# Tuning a nanobody against a Rieske domain protein

The target is a Rieske 2Fe-2S domain-containing protein from a Deltaproteobacteria bacterium. The site is mostly loop, with a short stretch of strand, toward the C-terminal end of the sequence shown.

Target: MRKKSPQQRVKSEDIPEGGMTTTKAGTREILLARVDGKIYAIDNACGHSGYPLHKGTLDGYVVTCGWHDARFDVRSGAVLSPGRDLKPIKRFRVVDADDGTIKIGEEK

Starting nanobody: QVQLVESGGGLVQAGGSLRLACIASGRNTDFSAMAWFRQAPGKEREFVAAILLDLDITYYGESVKGRFTISRDNAKNTVYLQMNRLKPEDTAVYFCAAVYILYGSVLEAKYYDFWGQGTQVTVSS

Predicted structure:
Amino acid sequence: MRKKSPQQRVKSEDIPEGGMTTTKAGTREILLARVDGKIYAIDNACGHSGYPLHKGTLDGYVVTCGWHDARFDVRSGAVLSPGRDLKPIKRFRVVDADDGTIKIGEEK
Amino acid sequence: QVQLVESGGGLVQAGGSLRLACIASGRNTDFSAMAWFRQAPGKEREFVAAILLDLDITYYGESVKGRFTISRDNAKNTVYLQMNRLKPEDTAVYFCAAVYILYGSVLEAKYYDFWGQGTQVTVSS
Repeated sequence: MRKKSPQQRVKSEDIPEGGMTTTKAGTREILLARVDGKIYAIDNACGHSGYPLHKGTLDGYVVTCGWHDARFDVRSGAVLSPGRDLKPIKRFRVVDADDGTIKIGEEK
Repeated sequence: QVQLVESGGGLVQAGGSLRLACIASGRNTDFSAMAWFRQAPGKEREFVAAILLDLDITYYGESVKGRFTISRDNAKNTVYLQMNRLKPEDTAVYFCAAVYILYGSVLEAKYYDFWGQGTQVTVSS
């Protein structure tokens, strides 16, 4: 049986609307953002620069990287800023655990 | 091979409504995104609306936000564009586009691999 990587504990209630925080799952740092009541999870590395996205700004569903102002939809990882040949940022499944914490899974 | 066919265009007076449809057919229509773009004579192709088909997340150009709605059928091989409160500035050929995997902005035409022939929408004063 394959062991699941440890995940940093984060409570759902600790992420306010329009707020961002991070968690770790294995070797990945993952951005958590609340938009319209729902928590979304994407890789925290800006697809343009690798800069930590949580240090940027979130306006609605749009996260703007603080380094070069690349913009992404935190709900999908979709690229929104023009003129950039980037893949969508990897997104993760968010599951509410019984203890009020957030579990992060692969999206399939 | 995949084919996209638009329908529903026509002539309408300002303030009126039209509903466009785009039907995808072929061996593999499992697109991640479908979109509408438009082009008026002498102008560059303009983003109108897009939908991420697995997530039902939608995007709109600023000039149509609040007036146009993109949607899809349950089988995810047809998308619609409901166009309300039409203005003469909406006059254009409307193209349906699709892609299996986006490698850039959802708002830019160059990242869509499959295109329909277009349908003319004409809005008279």

Numbering runs sequentially along each chain, with no antibody scheme. All structures and binding changes here are predictions, not measurements. Each candidate is built from and compared with the reference, the best design so far, which is initially the starting nanobody.

## 1. Position 52

The variant with L to H at position 52 is predicted to bind far less tightly than the reference. L52, in CDR2, only grazes target S76, yet histidine leaves no reliable pose. So light a contact does not explain the loss.

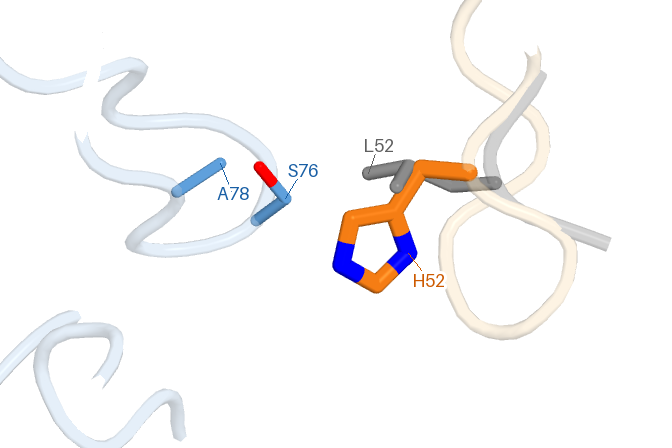
L to H at position 52, laid onto the earlier pose near target S76 and A78, with the old side chain gray, the new one orange and target residues blue. These views use one predicted model apiece and draw its polar contacts as dashes; the text follows the consensus of the predictions, so the two can differ.

## 2. Position 104

G to L at position 104 produces much weaker predicted binding. This CDR3 glycine makes a backbone-to-backbone hydrogen bond with target L86, and the leucine variant has no convincing placement. Such a close approach may leave little room for a side chain.

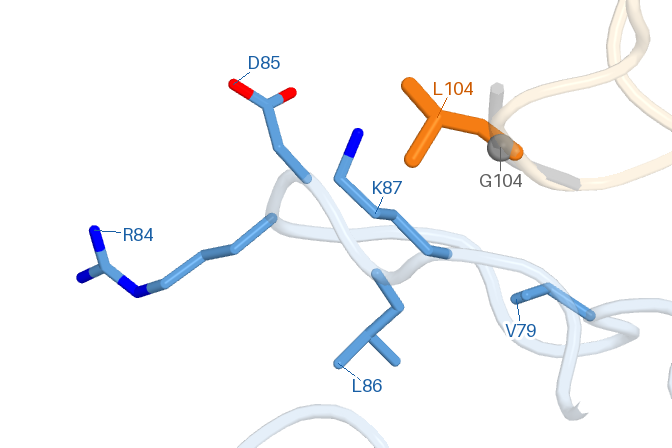
G to L at position 104, with target V79, D85 and L86.

## 3. Position 104

With G to E at position 104, modelled binding trails the reference badly. The pose that paired the glycine with target L86 becomes uncertain. Since a charged side chain fares like a greasy one, size or backbone geometry is the likelier problem.

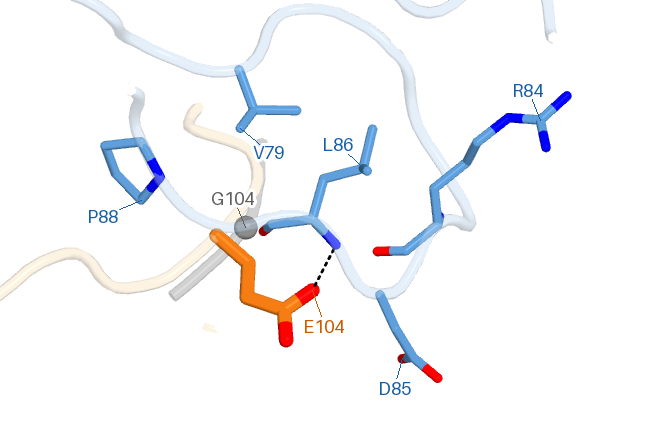
G to E at position 104, with target D85, L86 and P88.

## 4. Position 104

The mutation G to Y at position 104 severely compromises predicted affinity. Again no dependable complex emerges, as might be expected if a ring must fit where the backbone meets target L86.

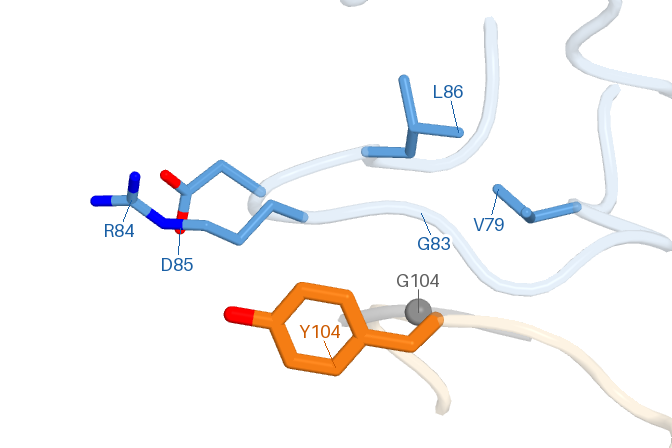
G to Y at position 104, with target V79, R84 and L86.

## 5. Position 55

With L to E at position 55, the computed complex is far less tight than the reference. L55, in CDR2, rests against target S76 and R91. Glutamate might seem a natural partner for arginine, but it yields no reliable pose, suggesting that leucine's nonpolar packing matters more.

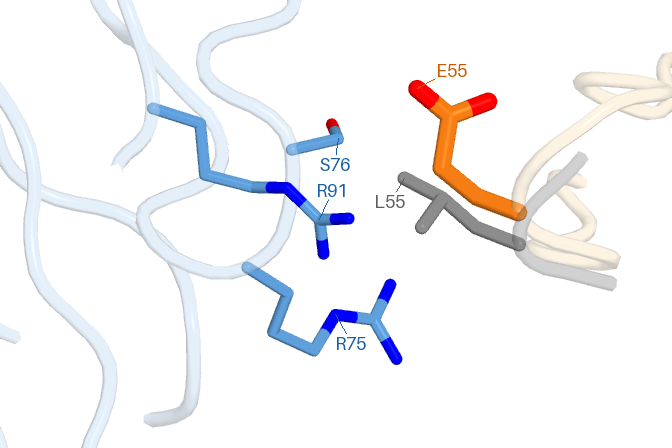
L to E at position 55, with target R75, S76 and R91.

## 6. Position 59

Y to D at position 59 gives much weaker modelled binding. This CDR2 tyrosine lies against target Y61, D73 and L80 and hydrogen-bonds to D73 and S76. The aspartate variant cannot be placed with confidence, plausibly because it removes the ring and brings negative charge toward D73.

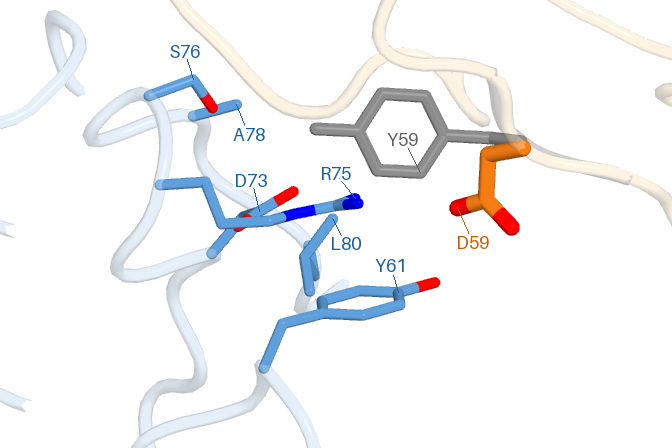
Y to D at position 59, laid onto the earlier pose near target Y61, D73, S76 and L80.

## 7. Positions 30 and 32

With D to N at position 30 and S to K at position 32, predicted binding surpasses the reference. Neither original CDR1 residue touches the target consistently, nor does N30, while K32 sits near the like charge of target R91. These contacts do not explain the gain, and neither mutation can be credited alone. Both enter the reference.

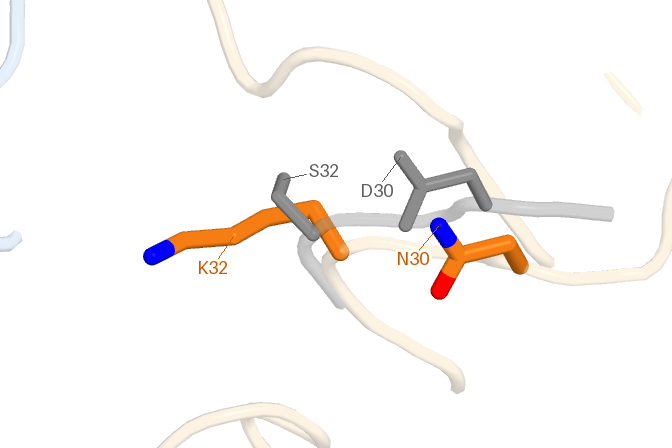
D to N at position 30 and S to K at position 32, with no target residue close enough to draw.

## 8. Position 108

The mutation E to T at position 108 leaves predicted affinity about the same. E108, in CDR3, packs against target P82 and hydrogen-bonds to the G83 backbone, whereas threonine just brushes P82. Those glutamate contacts seem dispensable, but without a gain the reference keeps E108.

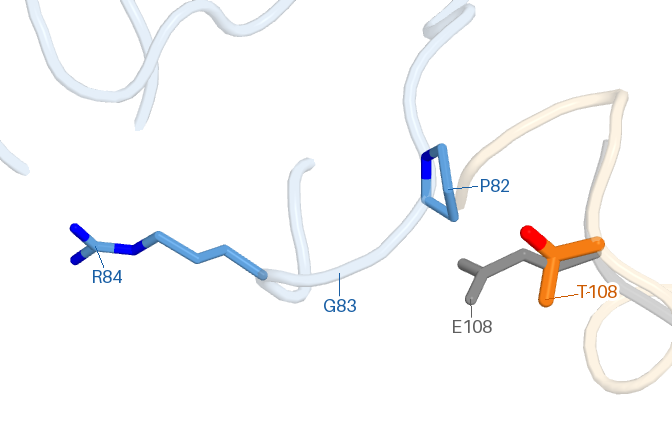
E to T at position 108, with target P82, G83 and R84.

## 9. Position 104

The variant with G to I at position 104 is expected to bind far less tightly. In this reference, G104 lightly touches target V79, L86 and P88. Isoleucine leaves no trustworthy pose, consistent with a spot too cramped for branched bulk.

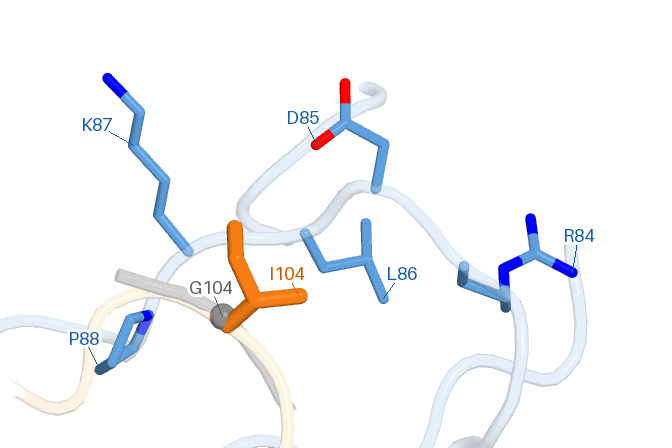
G to I at position 104, with target D85, L86 and P88.

## 10. Position 101

I to G at position 101 produces tighter predicted binding. Neither residue holds a steady target contact, but binder S105 gains a hydrogen bond to the backbone of target S81. Glycine may let CDR3 settle more comfortably. G101 is carried forward.

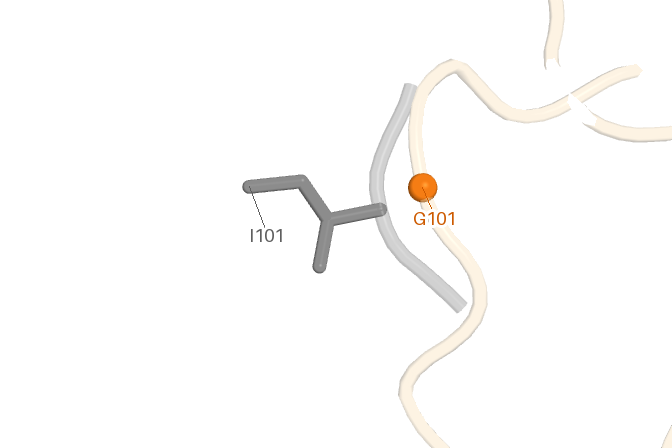
I to G at position 101, with no target residue close enough to draw.

## 11. Position 105

With S to V at position 105, computed binding falls far behind the reference. S105 nestles against target V79 and hydrogen-bonds to the backbone at V79 and S81. The valine variant has no reliable pose, perhaps because it lacks serine's hydroxyl.

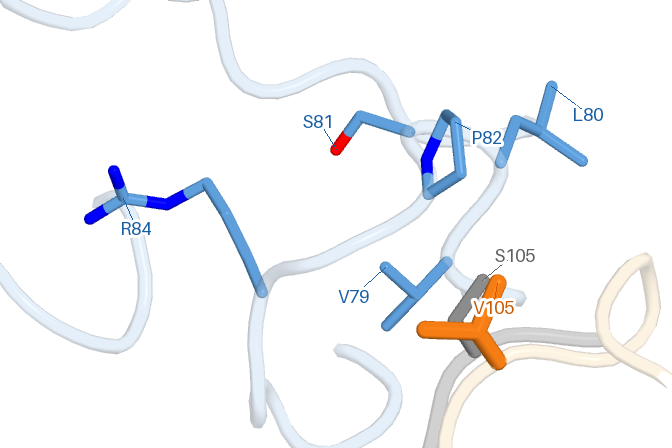
S to V at position 105, with target V79, L80 and S81.

## 12. Position 103

The mutation Y to R at position 103 boosts predicted affinity. Both side chains only skim target L86, K87 and P88, so the contacts leave the improvement unexplained. R103 joins the reference.

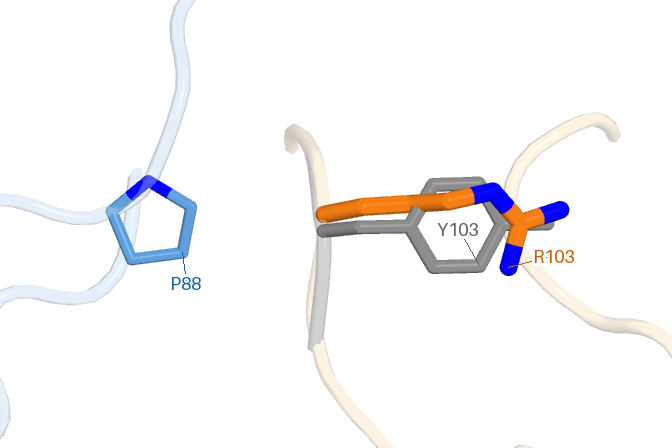
Y to R at position 103, with target P88.

## 13. Position 104

With G to A at position 104, the modelled complex is less tight than the reference. Alanine packs against target D85, where glycine grazed V79, L86 and P88. The penalty is milder than larger residues paid in earlier references, but even a methyl group appears to disturb the fit.

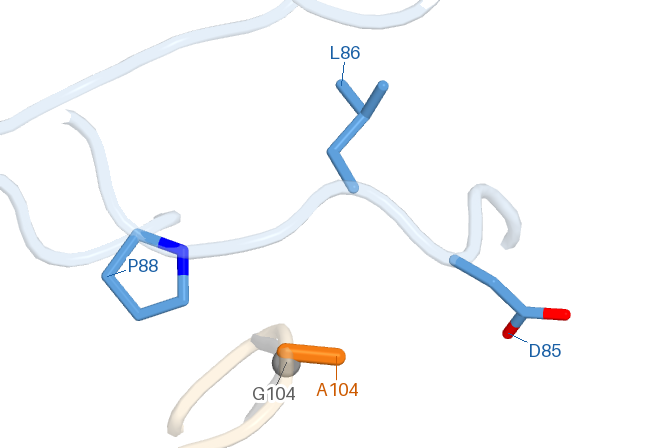
G to A at position 104, with target D85, L86 and P88.

## 14. Positions 55 and 57

L to F at position 55 with I to K at position 57 produces much weaker predicted binding. L55 packs against target S76 and R91, and I57 against R75, but the new pair gives no convincing pose. The ring may be too bulky or the lysine repelled by R75; this candidate cannot separate the two.

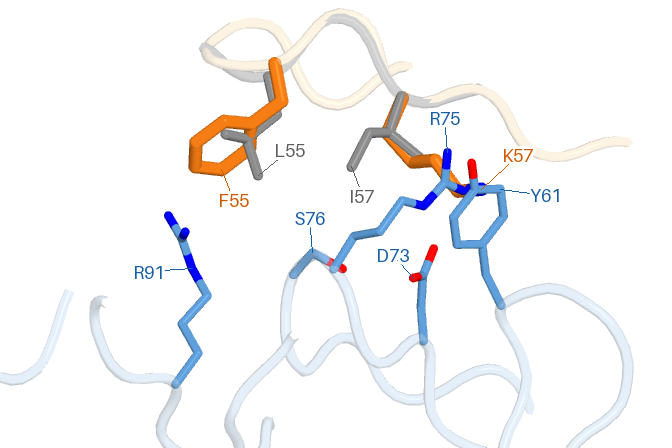
L to F at position 55 and I to K at position 57, laid onto the earlier pose near target R75, S76 and R91.

## 15. Positions 107 and 111

With L to P at position 107 and Y to H at position 111, predicted binding resembles that of the reference. Proline keeps leucine's nonpolar contact with target L80, while histidine loses tyrosine's hydrogen bond to target D85. That bond may be expendable, although the mutations could offset each other. Neither is kept.

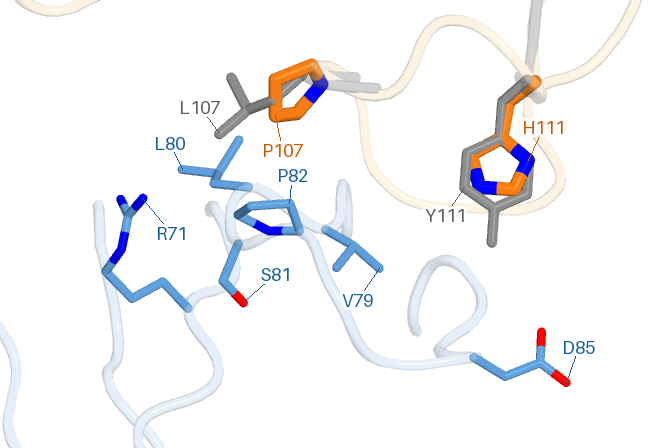
L to P at position 107 and Y to H at position 111, with target L80 and D85.

## 16. Position 105

The mutation S to V at position 105, now alongside R103, compromises predicted affinity, though less severely than before. Valine packs against target V79, S81 and R84, and binder L107 gains contact with target P82. However, serine's hydrogen bonds to the target backbone disappear, as does the bond from binder Y111 to target D85. Extra packing apparently cannot replace them.

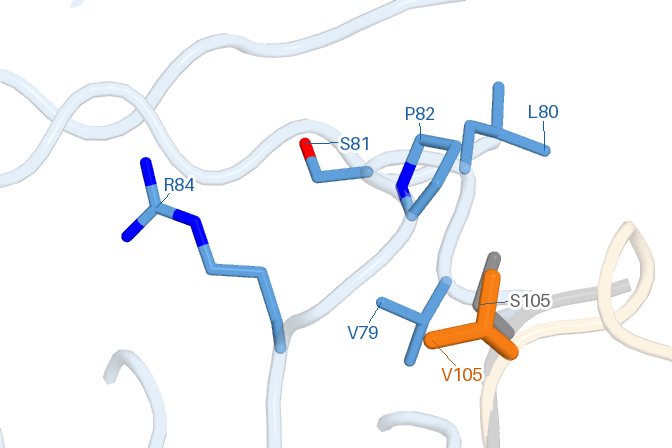
S to V at position 105, with target V79, S81, P82 and R84.

## 17. Position 55

The variant with L to R at position 55 is predicted to bind far less tightly. Leucine's packing against target S76 and R91 gives way to an uncertain pose. Repulsion from R91 could contribute, but glutamate also fared badly, so losing a compact nonpolar side chain is the simpler reading.

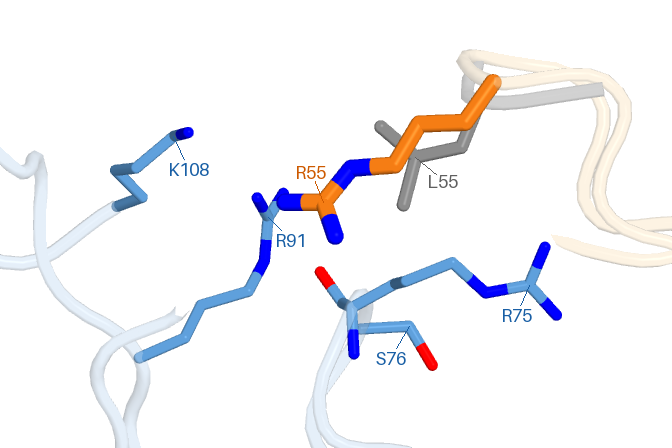
L to R at position 55, laid onto the earlier pose near target R75, S76 and R91.

## What this target wants

The best design overall is candidate 12, carrying N30, K32, G101 and R103. It has a confidently modelled interface and is predicted to bind far better than the start.

Final nanobody: QVQLVESGGGLVQAGGSLRLACIASGRNTNFKAMAWFRQAPGKEREFVAAILLDLDITYYGESVKGRFTISRDNAKNTVYLQMNRLKPEDTAVYFCAAVYGLRGSVLEAKYYDFWGQGTQVTVSS

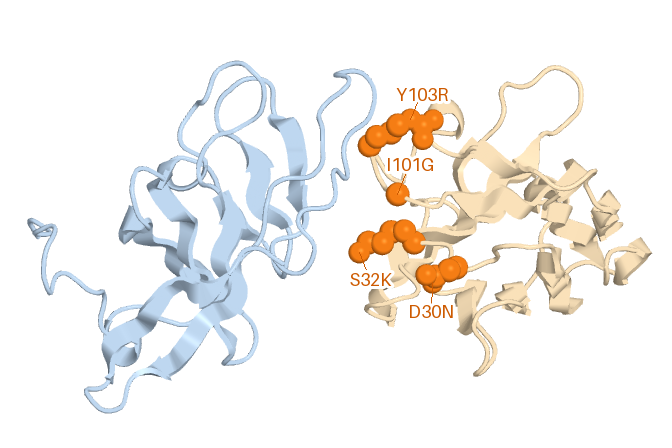
The whole final complex, with the target pale blue, the binder pale orange and side chains that differ from the start as orange spheres.

In CDR2, the predictions favor aliphatic packing from L55 against target S76 and R91, and from I57 against R75, although I57 is never changed alone. They also favor Y59, whose ring lies against target L80 and whose hydroxyl can bond to D73 and S76.

In CDR3, they favor glycine at 104 and a small hydroxyl side chain at 105, next to the backbone pairing of binder V106 with target V79. Binder K110 forms a salt bridge with target D85, but its importance is untested. Positions 107, 108 and 111 look more tolerant.

The predicted gains come from positions with little direct contact, so the edges of the interface are worth exploring. The predictions argue against any added bulk at 104, valine at 105, charge at 55, aspartate at 59 and histidine at 52.